Side-chain substitutions in a minibinder against a DUF4296 domain-containing protein

The target is a DUF4296 domain-containing protein from Bacteroidota.

Target sequence: MKYICLLFCFFAFSCKQKDTIPSSIIPPEEMEKILFEANMAEEFVNNYVMRDRSKNKETEVRREYEKIFFMHGITEQQFKKSYDFYRSHPDIYKMLMDSLDAKAQRKRSETYSMPD

Starting binder sequence: DVLEELLLSILKEAAKNAAPEFKAAAKAEDPNDIDSYSPEMVFLVNDALFDVMKERGLTKETVAKMSDEELEAVRAATLKKLVEQGIIEEPSQ

Structure prediction before any mutation:
Amino acid sequence: MKYICLLFCFFAFSCKQKDTIPSSIIPPEEMEKILFEANMAEEFVNNYVMRDRSKNKETEVRREYEKIFFMHGITEQQFKKSYDFYRSHPDIYKMLMDSLDAKAQRKRSETYSMPD
Amino acid sequence: DVLEELLLSILKEAAKNAAPEFKAAAKAEDPNDIDSYSPEMVFLVNDALFDVMKERGLTKETVAKMSDEELEAVRAATLKKLVEQGIIEEPSQ
Repeated sequence: MKYICLLFCFFAFSCKQKDTIPSSIIPPEEMEKILFEANMAEEFVNNYVMRDRSKNKETEVRREYEKIFFMHGITEQQFKKSYDFYRSHPDIYKMLMDSLDAKAQRKRSETYSMPD
Repeated sequence: DVLEELLLSILKEAAKNAAPEFKAAAKAEDPNDIDSYSPEMVFLVNDALFDVMKERGLTKETVAKMSDEELEAVRAATLKKLVEQGIIEEPSQ
């Protein structure tokens, strides 16, 4: 039962996504997780880190991305190549962005007012 | 996967010992679900873990091969860093 459900869902997505997604491209599930974390990191920089007027936004955002890439075991080059791939495939890209937007809105409404 | 479990383990201990100003951020509906923690708490713990790993020349692959004793050493160093940063109080032990 557990295997059948996992294989069915995985094969349905894999047949469509694996056939059109090169092996060098970050898989959609992992890419969604990375993009969600990046979105939250940018919000954290904007809303809390930049309260310190001596800090540069672009520098702080790059630092947060470095941590995300490190924790996921990927490089900036691999991420950029994957991001460009998804942007060039509008149906997959829209699905990822819609999912991220919904997830980010739920998280923001639950936790946004945390003290620093 | 090992690194993510390590992060969650540290996050649970940090939340248990959160300094007064971080106690609200340390609350989680499900302590075993990283998504239930506030983004601020997760970022602070992750930043400390990243610093420890960078200081020790560790990678995700290196951590995946570590013994339980080596993982505990990284965990303890990360918790010590969080204490030094005023994010948590020293765990009673």

All structures and binding outcomes described here are computed, and none is measured.

(1) Where binder Lys60 is changed to Phe, predicted affinity slips below that of the starting design, which remains the current lead. The lysine, in helix 4, only grazes target residues Phe70 to Gly73. The mutant cannot be placed reliably on the target, so its contacts offer no explanation.

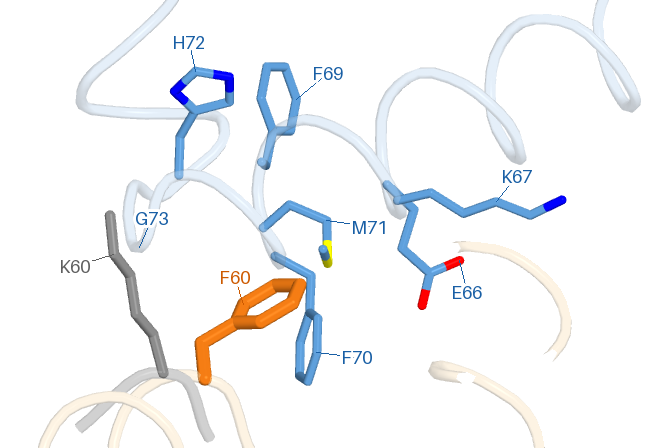
Lys60 to Phe, overlaid on the earlier pose near target Phe70 to Gly73, with the old side chain gray, the new one orange and target residues blue. The close-ups each come from a single predicted structure, whose polar contacts are dashed; the text follows the consensus of the predictions, so the two can differ.

(2) Upon mutation of binder Tyr37 to Asp, the complex is predicted to form about as readily, and the current lead stands. This loop position loses its backbone hydrogen bond to target Lys107, as does binder Asp35, and binder Glu4 loses its salt bridge to target Lys33. New packing of binder Leu44 against target Tyr48 may compensate.

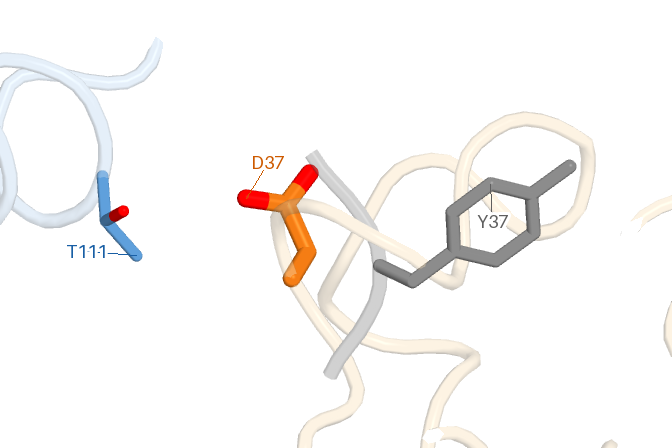
Tyr37 to Asp near target Thr111, with the old binder overlaid on the new pose.

(3) The mutant with binder Glu40 changed to Tyr has far higher predicted affinity and becomes the current lead. In helix 3, the glutamate rests against target Phe44 alone; tyrosine also reaches Asn47, Tyr48, Tyr112, Met114 and Pro115, and hydrogen-bonds to Asn47. Filling this largely aromatic and nonpolar site probably outweighs the loss of the links from binder Glu4 and Tyr37 to target Lys33 and Lys107.

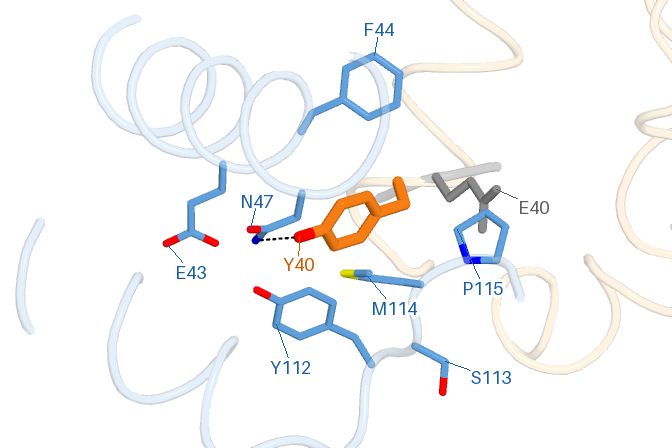
Glu40 to Tyr among target Phe44, Asn47, Tyr112, Met114 and Pro115.

(4) When binder Lys60 is mutated to Met, contact with the target is expected to weaken sharply, and the mutation is dropped. No reliable bound arrangement emerges to compare with the lysine's glancing contacts. Both nonpolar replacements fare worse, which suggests that charge or polarity matters here.

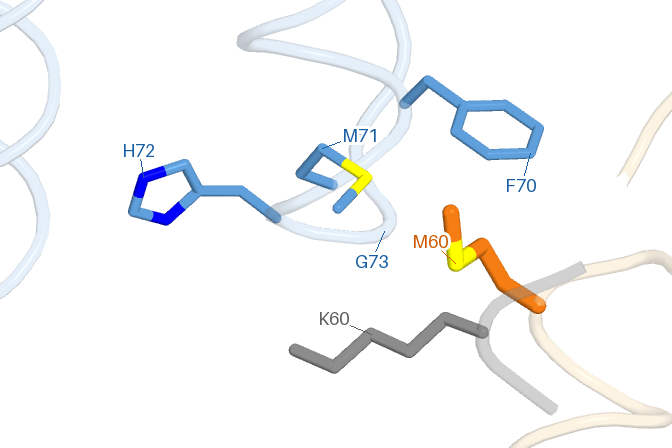
Lys60 to Met, overlaid on the earlier pose beside target Phe70, Met71, His72 and Gly73.

(5) Where binder Phe50 is changed to Tyr, predicted affinity climbs, and this mutant becomes the current lead. The helix 3 ring stays against target Lys67 and Phe70 and adds Met71. Elsewhere, binder Asp35 forms a salt bridge with target Lys103, binder Tyr37 regains its bond to target Lys107, and binder Lys60 meets target Gly73. The benefit may therefore be partly indirect.

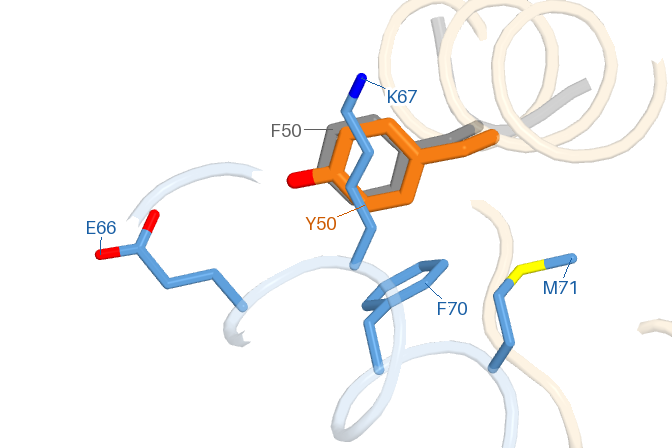
Phe50 to Tyr beside target Glu66, Lys67, Phe70 and Met71.

(6) Upon mutation of binder Val42 to Phe, the complex is predicted to form more readily, and Phe42 joins Tyr40 and Tyr50 in the current lead. Valine makes no lasting contact from helix 3, whereas the larger ring reaches target Glu37 and Met40, plausibly filling a gap. Binder Phe22, Asp35 and Ser38 also gain packing against target Tyr48, Phe36 and Tyr112, respectively.

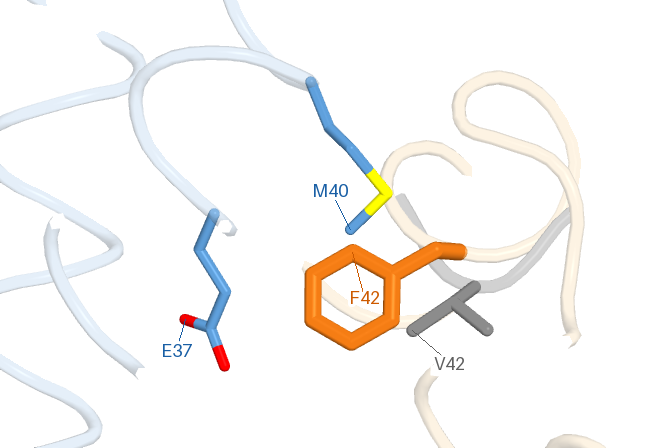
Val42 to Phe beside target Glu37 and Met40.

(7) The binder mutation Tyr37 to Asp, now made in the current lead, gives lower predicted affinity and is discarded. The backbone bond to target Lys107 disappears, binder Asp35 lies near the like-charged target Glu110, and binder Glu21, Phe22 and Ala25 lose contacts with the target's C-terminal tail. The same mutation is neutral in the starting design, so its cost appears to depend on the surrounding interface.

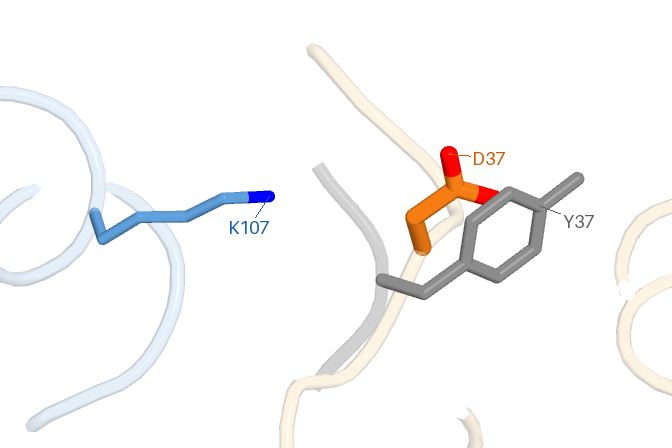
Tyr37 to Asp beside target Lys107.

(8) When binder Lys27 is mutated to Ser, modelled binding persists essentially unchanged, and the current lead is retained. The loop lysine brushes target Thr111 and Tyr112, while serine hydrogen-bonds to the Thr111 backbone. A backbone bond to target Ser113 merely shifts from binder Ala25 to Ala24. The serine's bond may do little more than replace one to water.

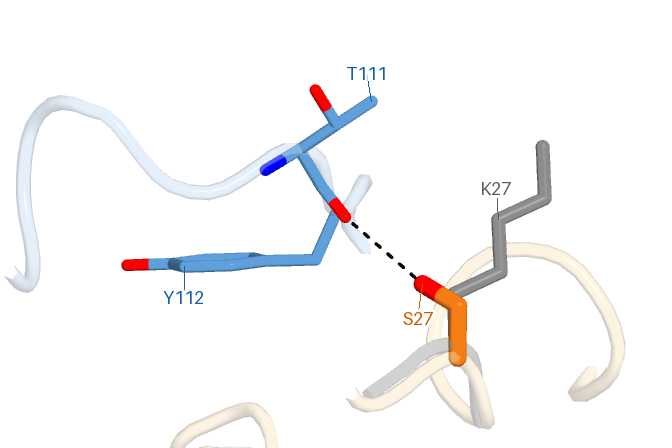
Lys27 to Ser beside target Thr111 and Tyr112.

(9) Where binder Phe22 is changed to Met, predicted affinity is preserved, and the mutation is not carried forward. In helix 2, methionine keeps the contact with target Pro115 but gives up Tyr48. Binder Ala24 gains packing and a backbone bond with target Ser113, perhaps offsetting that loss.

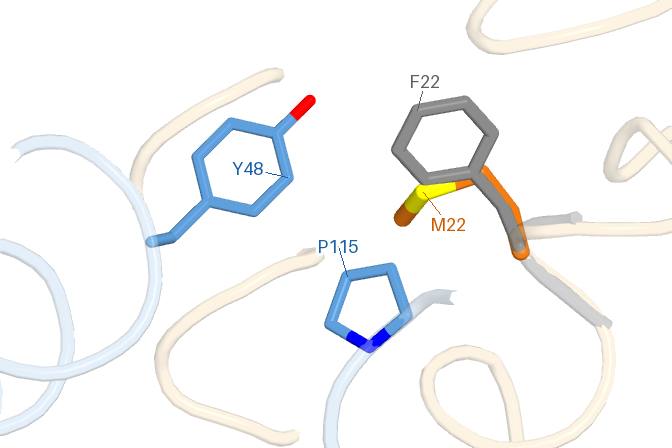
Phe22 to Met beside target Tyr48 and Pro115.

(10) Upon mutation of binder Asn46 to Val, the complex is expected to form as readily, leaving the current lead in place. Asparagine, in helix 3, only skims target Lys67 and Met71, whereas valine settles against Met71. This nonpolar gain may be cancelled as binder Asp35 approaches the like-charged target Glu37 and binder Phe43 trades target Glu37 for Glu64.

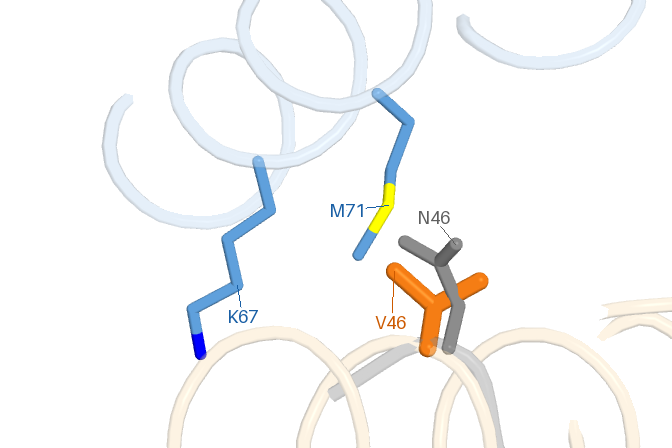
Asn46 to Val beside target Lys67 and Met71.

(11) The mutant with binder Leu3 changed to Arg has similar predicted affinity to the current lead and is not adopted. Arginine preserves the helix 1 contact with target Met71 and adds a hydrogen bond to its backbone. Its long aliphatic stem probably stands in for leucine. A new salt bridge from binder Lys60 to target Glu30 brings no evident advantage.

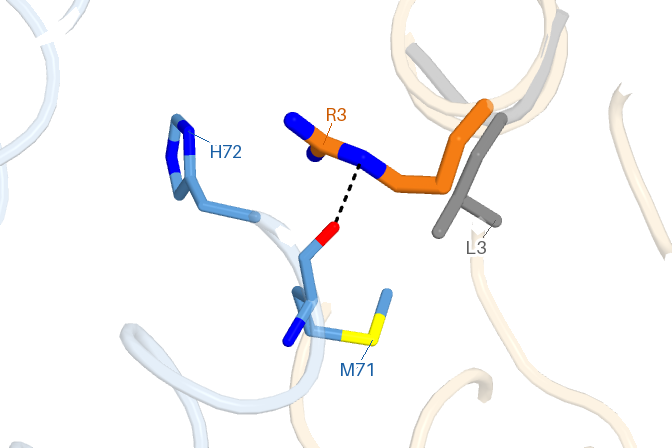
Leu3 to Arg beside target Met71 and His72.

(12) When binder Phe43 is mutated to Trp, contact with the target is predicted to weaken greatly, so phenylalanine stays. From helix 3, it lies against target Glu37, Met40, Ala41, Phe44 and Ile68. Tryptophan loses Met40, and binder Glu21, Phe22 and Ala25 lose contacts with target Asp116, Tyr48 and Ser113. The bulkier ring probably fits this site poorly and displaces helix 2.

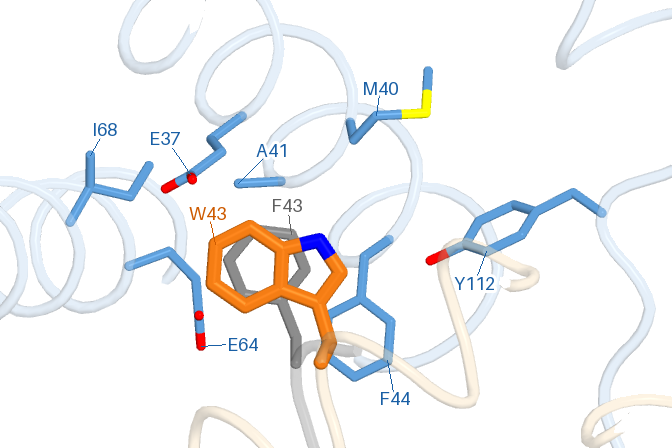
Phe43 to Trp among target Glu37, Met40, Ala41, Phe44 and Ile68.

(13) Where binder Asn46 is changed to Tyr, computed affinity holds level, and the current lead is unchanged. In place of asparagine's marginal contacts, tyrosine lies against target Glu37, Lys67, Ile68 and Met71 and hydrogen-bonds to Glu37. Binder Lys60 exchanges packing against target Gly73 for a salt bridge with Glu30. The contacts do not explain why this richer interface yields no gain.

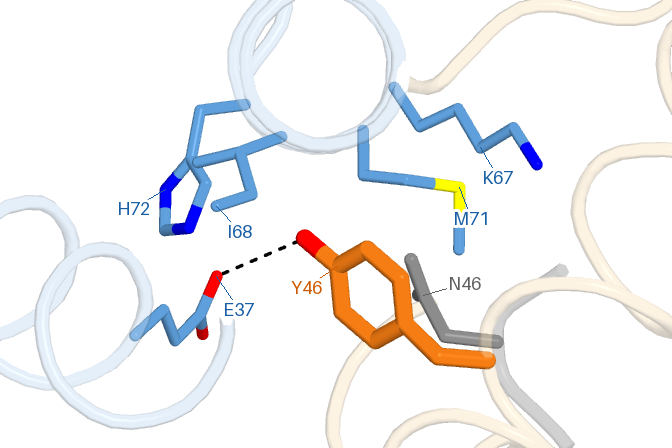
Asn46 to Tyr among target Glu37, Lys67, Ile68 and Met71.

(14) Upon mutation of binder Tyr37 to Met, the complex is predicted to form less readily, and the mutant is set aside. Methionine finds no stable partner, and the backbone bonds from binder Tyr37 and Ala25 to target Lys107 and Ser113 are lost. Since both charged and uncharged replacements impair the current lead, the tyrosine ring may help to shape the loop.

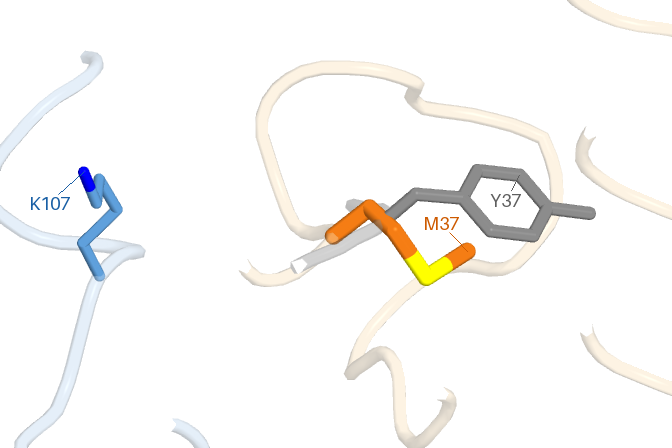
Tyr37 to Met beside target Lys107.

(15) The mutant with binder Ser38 changed to Gln has lower predicted affinity than the current lead and is not kept. The loop serine sits against target Tyr112, whereas glutamine only grazes Lys107. Binder Glu21 loses its backbone bond to target Asp116, and binder Phe22 leaves target Tyr48 and Pro115, suggesting that the longer side chain unsettles the target's tail.

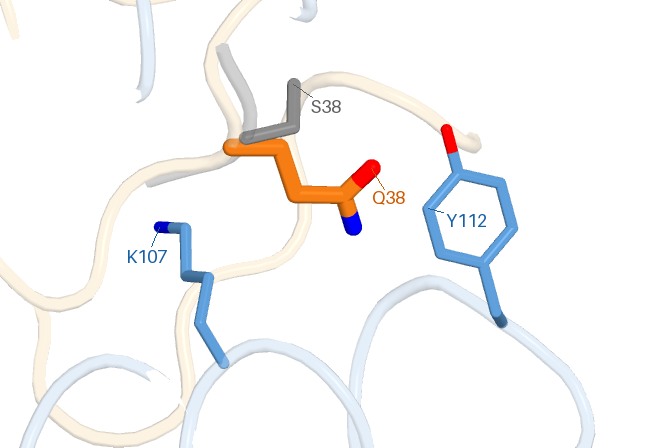
Ser38 to Gln beside target Lys107 and Tyr112.

(16) When binder Tyr50 is mutated to Gln, modelled binding weakens severely, and tyrosine is retained. Glutamine still touches target Lys67 and Phe70 and even hydrogen-bonds to the Lys67 backbone, but binder Phe22 loses target Tyr48, and binder Ala25 loses target Ser113 and Pro115. A flexible amide probably cannot replace the broad ring surface that phenylalanine and tyrosine offer here.

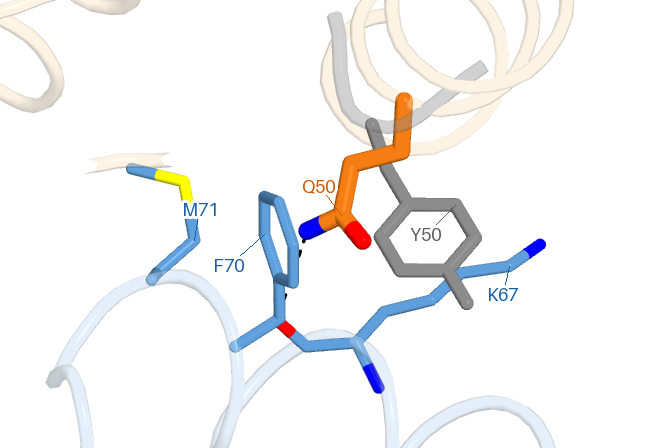
Tyr50 to Gln beside target Lys67, Phe70 and Met71.

The best design overall carries Glu40 to Tyr, Val42 to Phe and Phe50 to Tyr. It is predicted to bind far better than the starting design, and its interface is modelled with confidence.

Final binder sequence: DVLEELLLSILKEAAKNAAPEFKAAAKAEDPNDIDSYSPYMFFLVNDALYDVMKERGLTKETVAKMSDEELEAVRAATLKKLVEQGIIEEPSQ

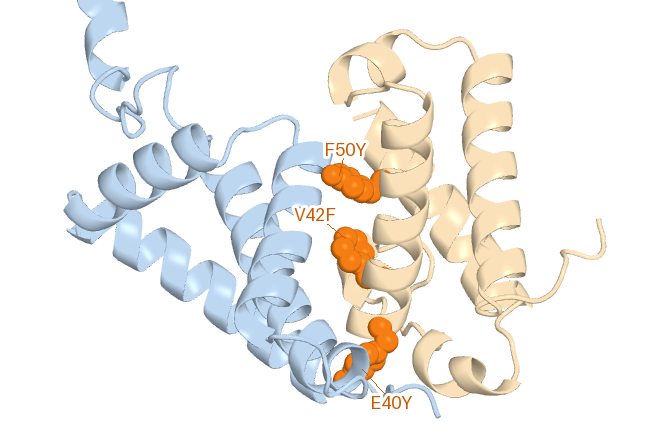
The final complex, with the target pale blue, the binder pale orange and the side chains that differ from the start as orange spheres.

The predictions favor an interface built on the aromatic residues of binder helix 3. Tyrosine at position 40 gives the largest gain, lying between target Phe44, Tyr48 and the C-terminal tail while hydrogen-bonding to target Glu43 and Asn47. Phenylalanine suits position 42, against target Glu37 and Met40, and position 43, in the site around target Ala41, Phe44 and Ile68. Position 50 is best served by tyrosine against target Lys67 and Phe70. Around this core, the models favor keeping binder Tyr37, the small Ser38 and the charged Lys60.

The binder substitutions to avoid are tryptophan at 43, glutamine at 38 or 50, nonpolar residues at 60 and, once the core is in place, aspartate or methionine at 37. Several of these also cost contacts between binder helix 2 and the target's tail, which appear worth preserving. Binder positions 3, 22, 27 and 46 tolerate the replacements tried, but extra contacts there bring no predicted gain in affinity.